# Side-chain swaps in a minibinder against a DUF7336 protein

A tryptophan set in a loop crowded with acidic residues was the most distinctive feature of this site. It belonged to a DUF7336 domain-containing protein, the target of a helical minibinder of 93 residues.

Target sequence, possibly one domain of the protein: MDVFLLWHVHHAGPDHRDTDGELSWDEADGDDVKILGVYSTEERARERIARARELPGFSDEPDCFLIAASVVDDDQWTEGFVTVTD

Starting binder: SELKKQMKAILNNARLDGQSSSKQYDLIKDAIEAAYDGDADIDKSDPKYKTALIYLKQLVEYYEKKGLYKLLGMTLEQIKALRDAVQALLDAQ

In silico complex, binder last:
């Protein structure tokens, strides 16, 4: 079962997009990434964007929403992790 | 380029659905920029560059195997071409 995760990025600085015009962020630079909901269809997630854009905070950056696709009951990190050195 | 854009799309989706972490995301993003002569904090001689490409290859292979590329609007031929492109970047190291 596919689901759609709606996220928003509130940037610490003025550069919201990369040179290709795609939304970009760097959490180490203080960019604030938060989830707004999980939706059954992309259309429902976009309907939430329309409502959220009017709310305090989100209205400062009304174009900085992201929809991620995911699968219900699909485990992540099934092999654990290693820490990158250096 | 279309390959660079597709790598970033997979990376962004992986970070937001939990398949990547914030540290992995930042490292892989820098490696993609370095691979395509963008604004990166690392260069191709940094040992972290090859490590990041290995992580990217794993993400792309996972998206191919699980069919997740379809949710991103990619075809099977596109995800296979992307896998081959990441391998070519690794082979150049």
């Amino acid at each position: 079962m596919d689901v759609f995760l709606l996220w928003h990025v509130h940037h610490a600085g003025p550069d919201h997009r990369d040179t290709d015009g795609e939304l970009s962020w760097d959490e180490a630079d203080g960019d604030d990434v938060k989830i707004l909901g999980v939706y059954s269809t992309e259309e429902r997630a976009r309907e939430r964007i329309a409502r959220a854009r009017e709310l305090p905070g989100f209205s400062d950056e009304p174009d900085c929403f992201l929809i991620a696709a995911s699968v219900v009951d699909d485990d992540q990190w099934t092999e654990g992790f290693v820490t990158v050195t250096d | 380029s279309e390959l660079k854009k597709q790598m970033k799309a997979i990376l962004n989706n992986a970070r937001l659905d939990g398949q990547s972490s914030s540290k992995q995301y930042d490292l892989i993003k820098d490696a993609i920029e370095a691979a395509y002569d963008g604004d990166a904090d690392i260069d191709k001689s940094d040992p972290k560059y090859k490590t990041a490409l290995i992580y990217l290859k794993q993400l792309v292979e996972y998206y191919e195997k699980k069919g997740l590329y379809k949710l991103l609007g990619m075809t099977l031929e596109q995800i296979k071409a992307l896998r081959d492109a990441v391998q070519a970047l690794l082979d150049a190291q």

All structures and binding outcomes here were computational estimates, and none was measured. Besides that tryptophan, W25, the target presented strands bearing W7, L66 and A68, and another loop around W77. Each variant was made from the best design so far, the incumbent, and compared with it. Swaps always refer to binder positions.

## 1. N13W

When N13W was applied, predicted binding weakened sharply. In helix 1, the binder's N13 had rested against target A68 and A69 and hydrogen-bonded to the A69 backbone. With tryptophan, the complex could not be modelled reliably. The large ring probably did not fit where a small amide had approached the strand closely.

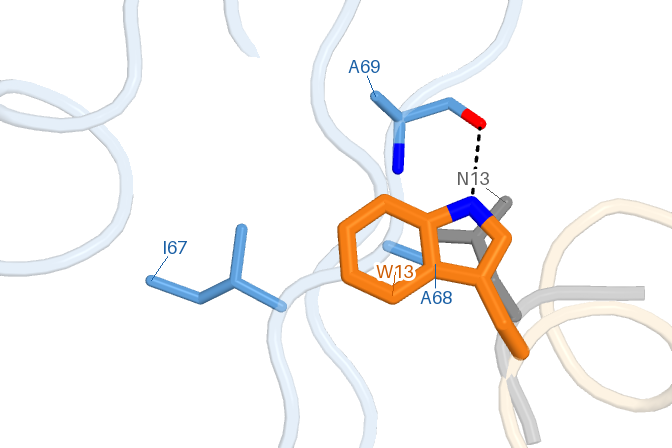
N13W beside target I67, A68 and A69, with the old side chain in gray, the new one in orange and target residues in blue. Dashes in these pictures mark polar contacts in a single prediction; some don't hold up in repeat predictions, and the text doesn't count them.

## 2. R15F

With R15F, the binder ranked alongside the incumbent in predicted binding. Phenylalanine preserved this helix 1 position's contact with target W25 but gave up the salt bridge to target E27. That bridge seemed dispensable, or the ring compensated for it. The swap was not kept.

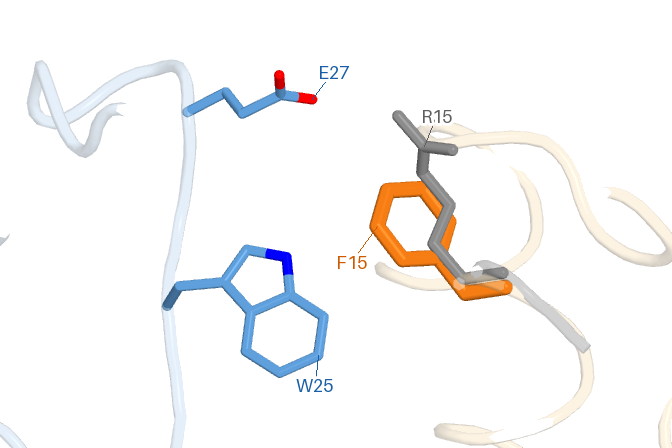
R15F with target W25 and E27.

## 3. D26K

D26K made the binder a better predicted partner for the target. The aspartate in binder helix 2 had sat near the target's own D26, pairing like charges. Lysine lay against that residue and formed a salt bridge with it. Turning repulsion into attraction was the likely benefit, and this variant became the incumbent.

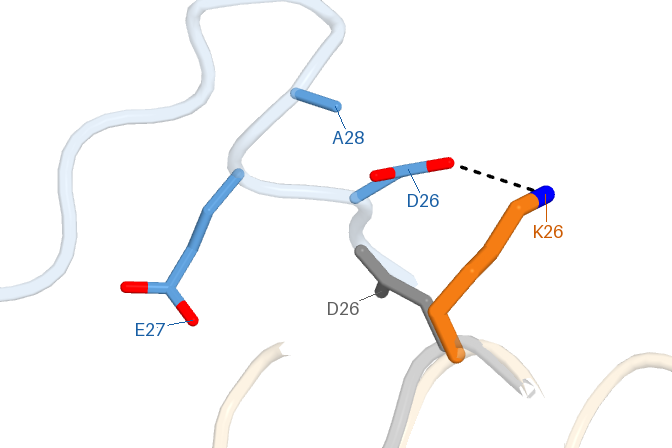
Binder swap D26K with target D26, E27 and A28.

## 4. Y62N

For Y62N, the computed binding call was an improvement, and the swap was carried forward. The helix 3 tyrosine had hydrogen-bonded to target D74, whereas asparagine held no consistent contact in this model. However, binder K66 gained contacts with target D74 and the D75 backbone, and the backbone of binder Q19 bonded to target Q76. Removing the ring may have let its neighbours settle closer.

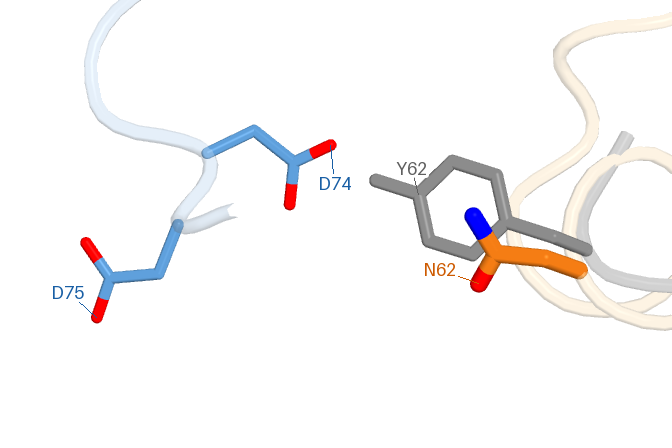
Y62N with target D74 and D75.

## 5. L16W

When L16W was introduced, modelled binding became far weaker. The leucine in binder helix 1 had nestled among target W7, W25, L66 and A68, with its backbone hydrogen-bonded to W7. The variant yielded no dependable binding arrangement, suggesting that this hydrophobic pocket was too small for tryptophan.

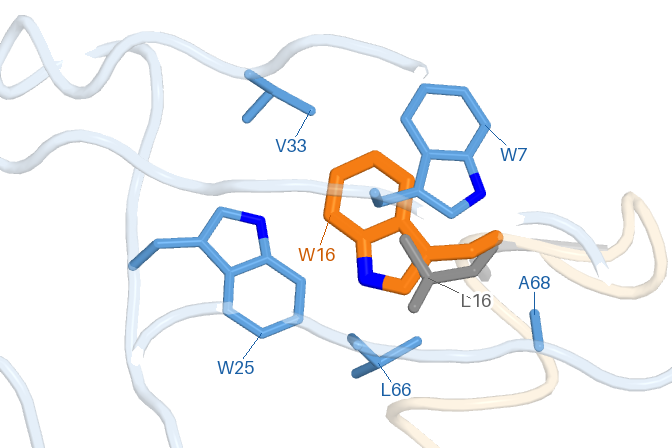
L16W among target W7, W25, V33, L66 and A68.

## 6. S20I

With S20I, the binder ranked above the incumbent in predicted binding and replaced it. Both side chains, in the loop after helix 1, only grazed target W77. Elsewhere, the backbone of binder Q19 bonded to W77, and binder S22 and I54 met target E27 and V84 respectively, while binder D17 lost contacts with target S70 and Q76. The benefit was probably indirect, perhaps through a change in loop shape.

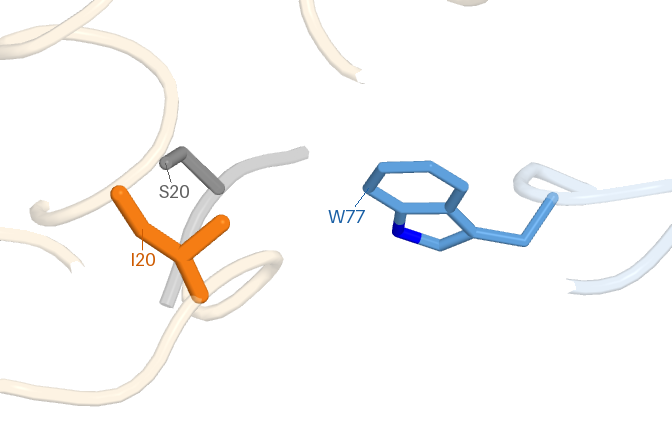
S20I with target W77.

## 7. Y55R

Y55R left predicted binding about the same and was not kept. In binder helix 3, tyrosine had lain against target T83 and V84 and hydrogen-bonded to the V84 backbone. Arginine found no lasting partner. New contacts from binder G18 and S21 to target W77 may have offset the loss, although binder Q19 gave up its bond to that residue.

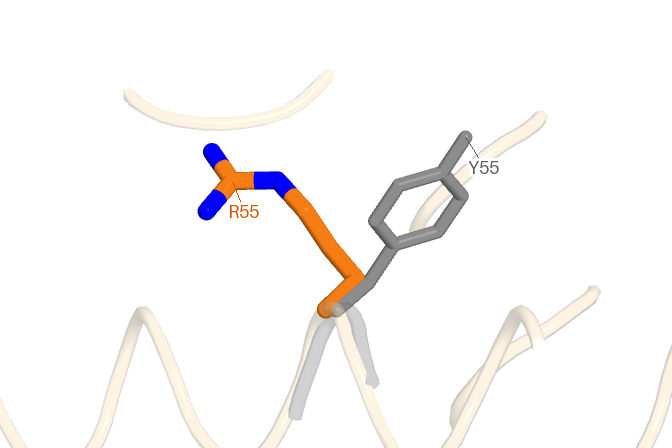
Y55R, with the old binder laid onto the new pose and no target residue near enough to be drawn.

## 8. K8H

For K8H, the computed call was weaker binding. The lysine in binder helix 1 had formed salt bridges with target D18 and D20, and histidine maintained neither. Being shorter and mostly uncharged at neutral pH, histidine was presumably a poor match for the acidic loop.

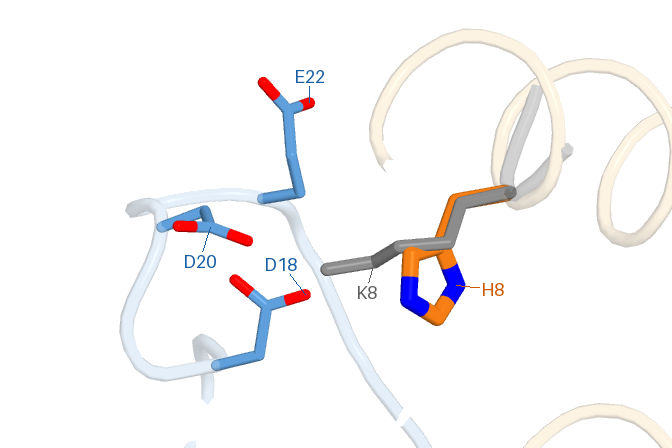
K8H with target D18, D20 and E22.

## 9. N13M

When N13M was applied, predicted binding fell steeply. Methionine touched target A68 and A69 but lacked asparagine's hydrogen bond to the A69 backbone, and binder D17 lost its bond to target S70. Together with N13W, this suggested that the position needed a compact polar group able to pair with the strand's backbone.

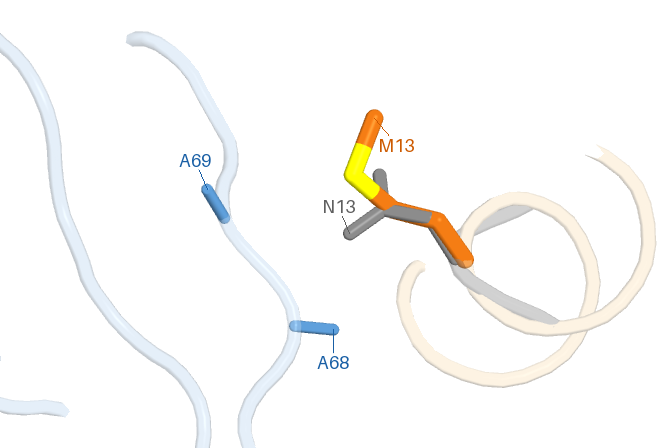
N13M with target A68 and A69.

## 10. Y55F

With Y55F, the binder ranked below the incumbent in modelled binding. Phenylalanine, which is tyrosine without the hydroxyl, still leaned on target V84 but lost the bond to its backbone and the contact with target T83. The hydroxyl appeared to matter when a ring occupied this position, though Y55R had shown that the bond was not indispensable.

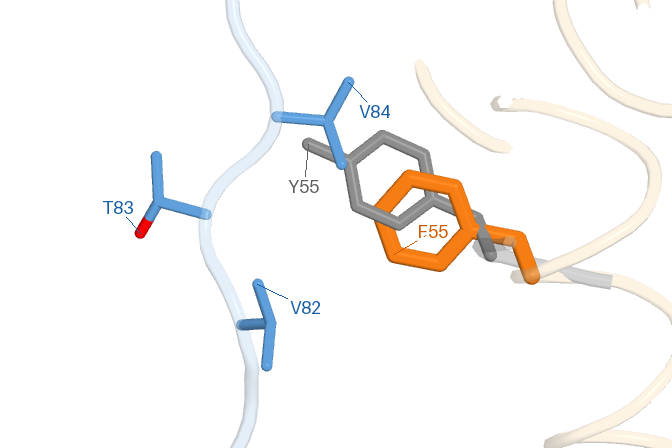
Y55F with target V82, T83 and V84.

## 11. Y55I

Y55I made the binder a far worse predicted partner. Isoleucine scarcely reached target V84, binder I54 lost that residue too, and binder Q58 lost contacts with target W77 and V82. Direct contacts alone did not explain why arginine had fared so much better. The position may have preferred a long side chain with a polar tip.

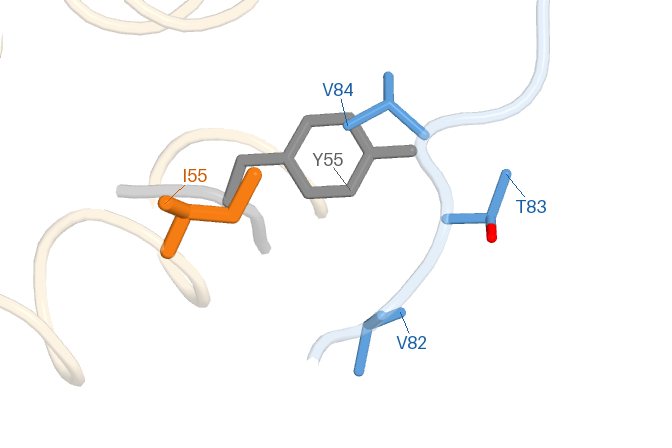
Y55I with target V82, T83 and V84.

## 12. N62F

For N62F, the predicted binding call was a decline. In the incumbent's model, binder N62 by now lay against target W77 and hydrogen-bonded to target Q76 and the W77 backbone. Phenylalanine touched both residues but could supply neither bond. Asparagine had thus outranked both tyrosine and phenylalanine, implying that a small amide suited this loop better than a ring.

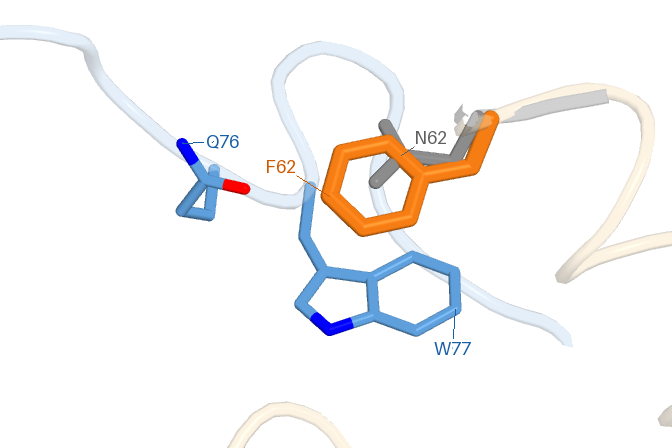
N62F with target Q76 and W77.

## 13. K5Y

When K5Y was introduced, expected binding remained essentially unchanged. The lysine in binder helix 1 had only brushed target E22, and tyrosine made fuller contact with it. Laying a ring against an acidic side chain apparently added little, and the incumbent stayed.

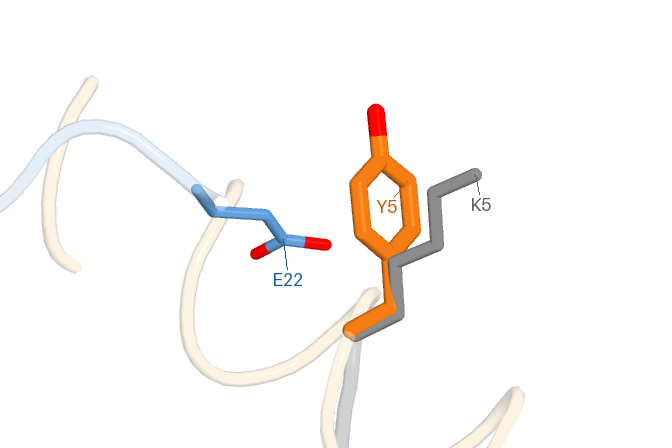
K5Y with target E22.

## 14. R15P

With R15P, the binder ranked far below the incumbent in predicted binding. Arginine had formed a salt bridge with target E27, while the proline variant could not be placed with confidence. Since R15F had shed that bridge harmlessly, the likelier cause was distortion of helix 1: proline lacks the backbone amide hydrogen that helical bonding requires.

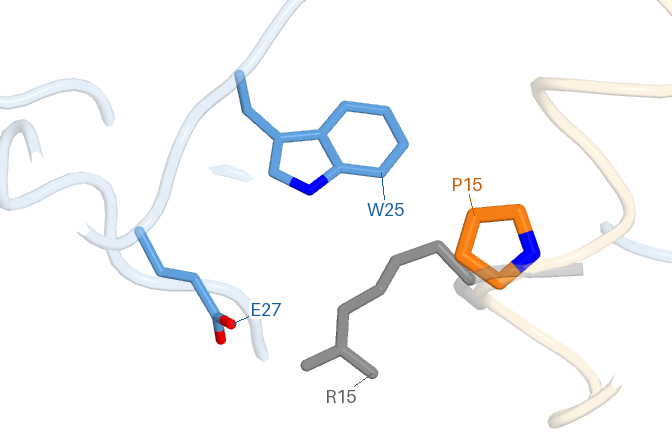
R15P with target W25 and E27.

## 15. L16F

L16F made modelled binding worse. Phenylalanine kept the backbone bond to target W7 and the contacts with target W7, W25 and L66, but traded A68 for V33. Binder N12 and K29 also lost contacts with target W25. The pocket seemed to admit the ring only at a cost to the surrounding interface.

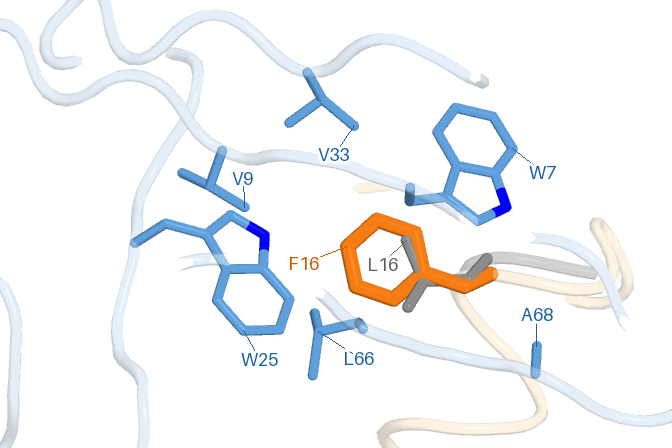
L16F among target W7, V9, W25, V33, L66 and A68.

## 16. K65F

For K65F, the computed binding call was little change, so lysine stayed. From binder helix 3 it had lain along target E79 and formed a salt bridge, whereas phenylalanine merely skimmed target T78 and E79. Salt bridges open to water often contribute little, which may have been the case here.

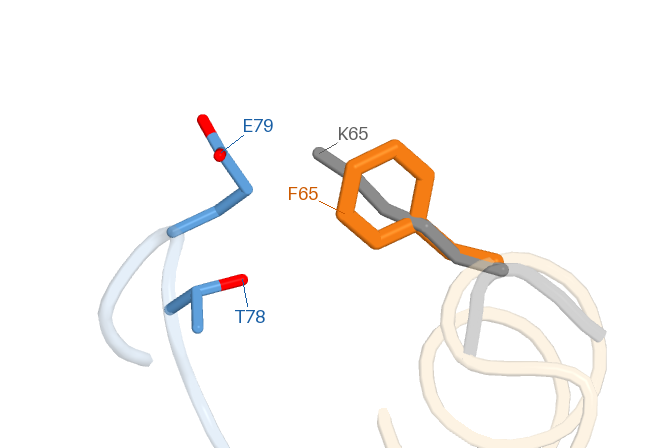
K65F with target T78 and E79.

## 17. Q58M

When Q58M was applied, predicted binding weakened. The glutamine in binder helix 3 had fitted against target W77, F81 and V82 and hydrogen-bonded to the V82 backbone. Methionine, though similar in size, held no stable contact. The amide's bond had probably fixed the side chain against its hydrophobic neighbours.

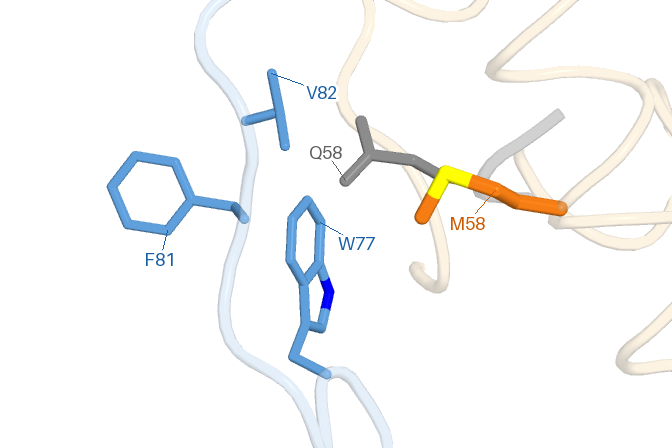
Q58M with target W77, F81 and V82.

## 18. N12K

With N12K, the binder ranked above the incumbent in predicted binding and took its place. Asparagine in helix 1 had contacted only target W25. Lysine retained that contact and added a salt bridge to target E22 and a hydrogen bond to the target L23 backbone. Binder R15 and Y25 also gained contacts with target W25. Lysine likely suited both aspects of this loop, offering a hydrocarbon stem to the ring and a positive tip to the acid.

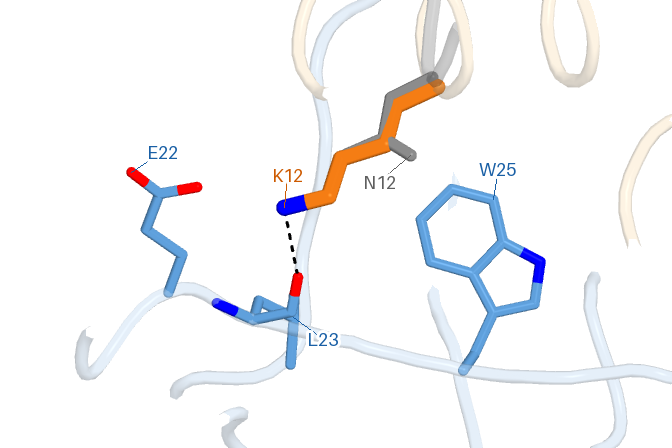
N12K with target E22, L23 and W25.

## 19. L16R

L16R made predicted binding far worse. Arginine formed a salt bridge with target E22 and bonded to the target I67 backbone, but lost leucine's packing against target W7 and W25. Binder K4 and K8 also lost salt bridges to the acidic loop. The new polar contacts apparently could not repay the cost of placing a charge at a hydrophobic pocket.

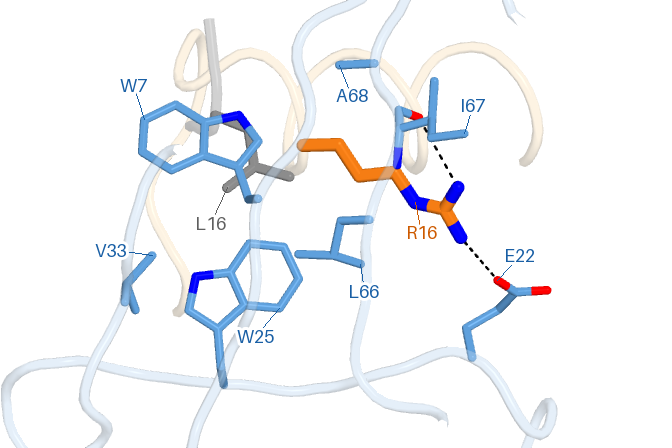
L16R among target W7, E22, W25, V33, L66, I67 and A68.

## The final design

The best design overall carried N12K+S20I+D26K+Y62N and ranked far above the start in predicted binding, with a confidently modelled interface.

Final binder: SELKKQMKAILKNARLDGQISSKQYKLIKDAIEAAYDGDADIDKSDPKYKTALIYLKQLVENYEKKGLYKLLGMTLEQIKALRDAVQALLDAQ

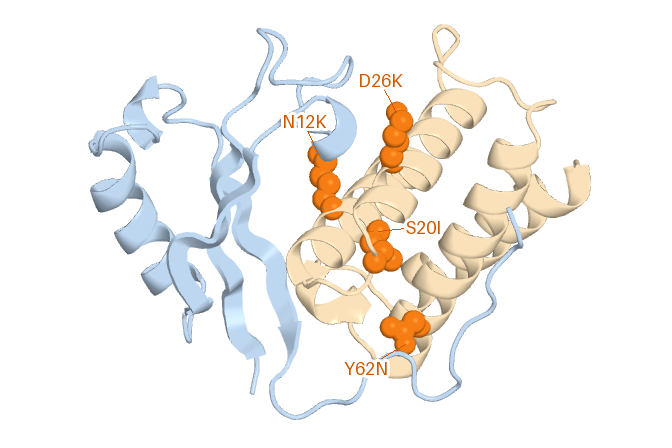
The whole final complex, with the target in pale blue, the binder in pale orange and side chains that differ from the start as orange spheres.

## What this target wanted from a binder

At the pocket formed by target W7, W25, L66 and A68, the predictions favored leucine at binder position 16 over larger rings or a charge. Along the acidic loop they favored long, positive side chains: binder K8, K12 and K26 all formed salt bridges there.

They also favored polar groups that reached the target's backbone, with binder N13, Y55, Q58 and N62 bonding to target A69, V84, V82 and W77 respectively. Isoleucine was preferred to serine at binder position 20, probably for indirect reasons. Binder positions 5, 15 and 65 tolerated an aromatic residue, and position 55 tolerated arginine, all without predicted gain.

The choices to avoid in the binder, by these predictions, were an acid at position 26, histidine at 8, proline at 15, and hydrophobic replacements at 13, 55, 58 or 62 that removed a hydrogen-bonding group.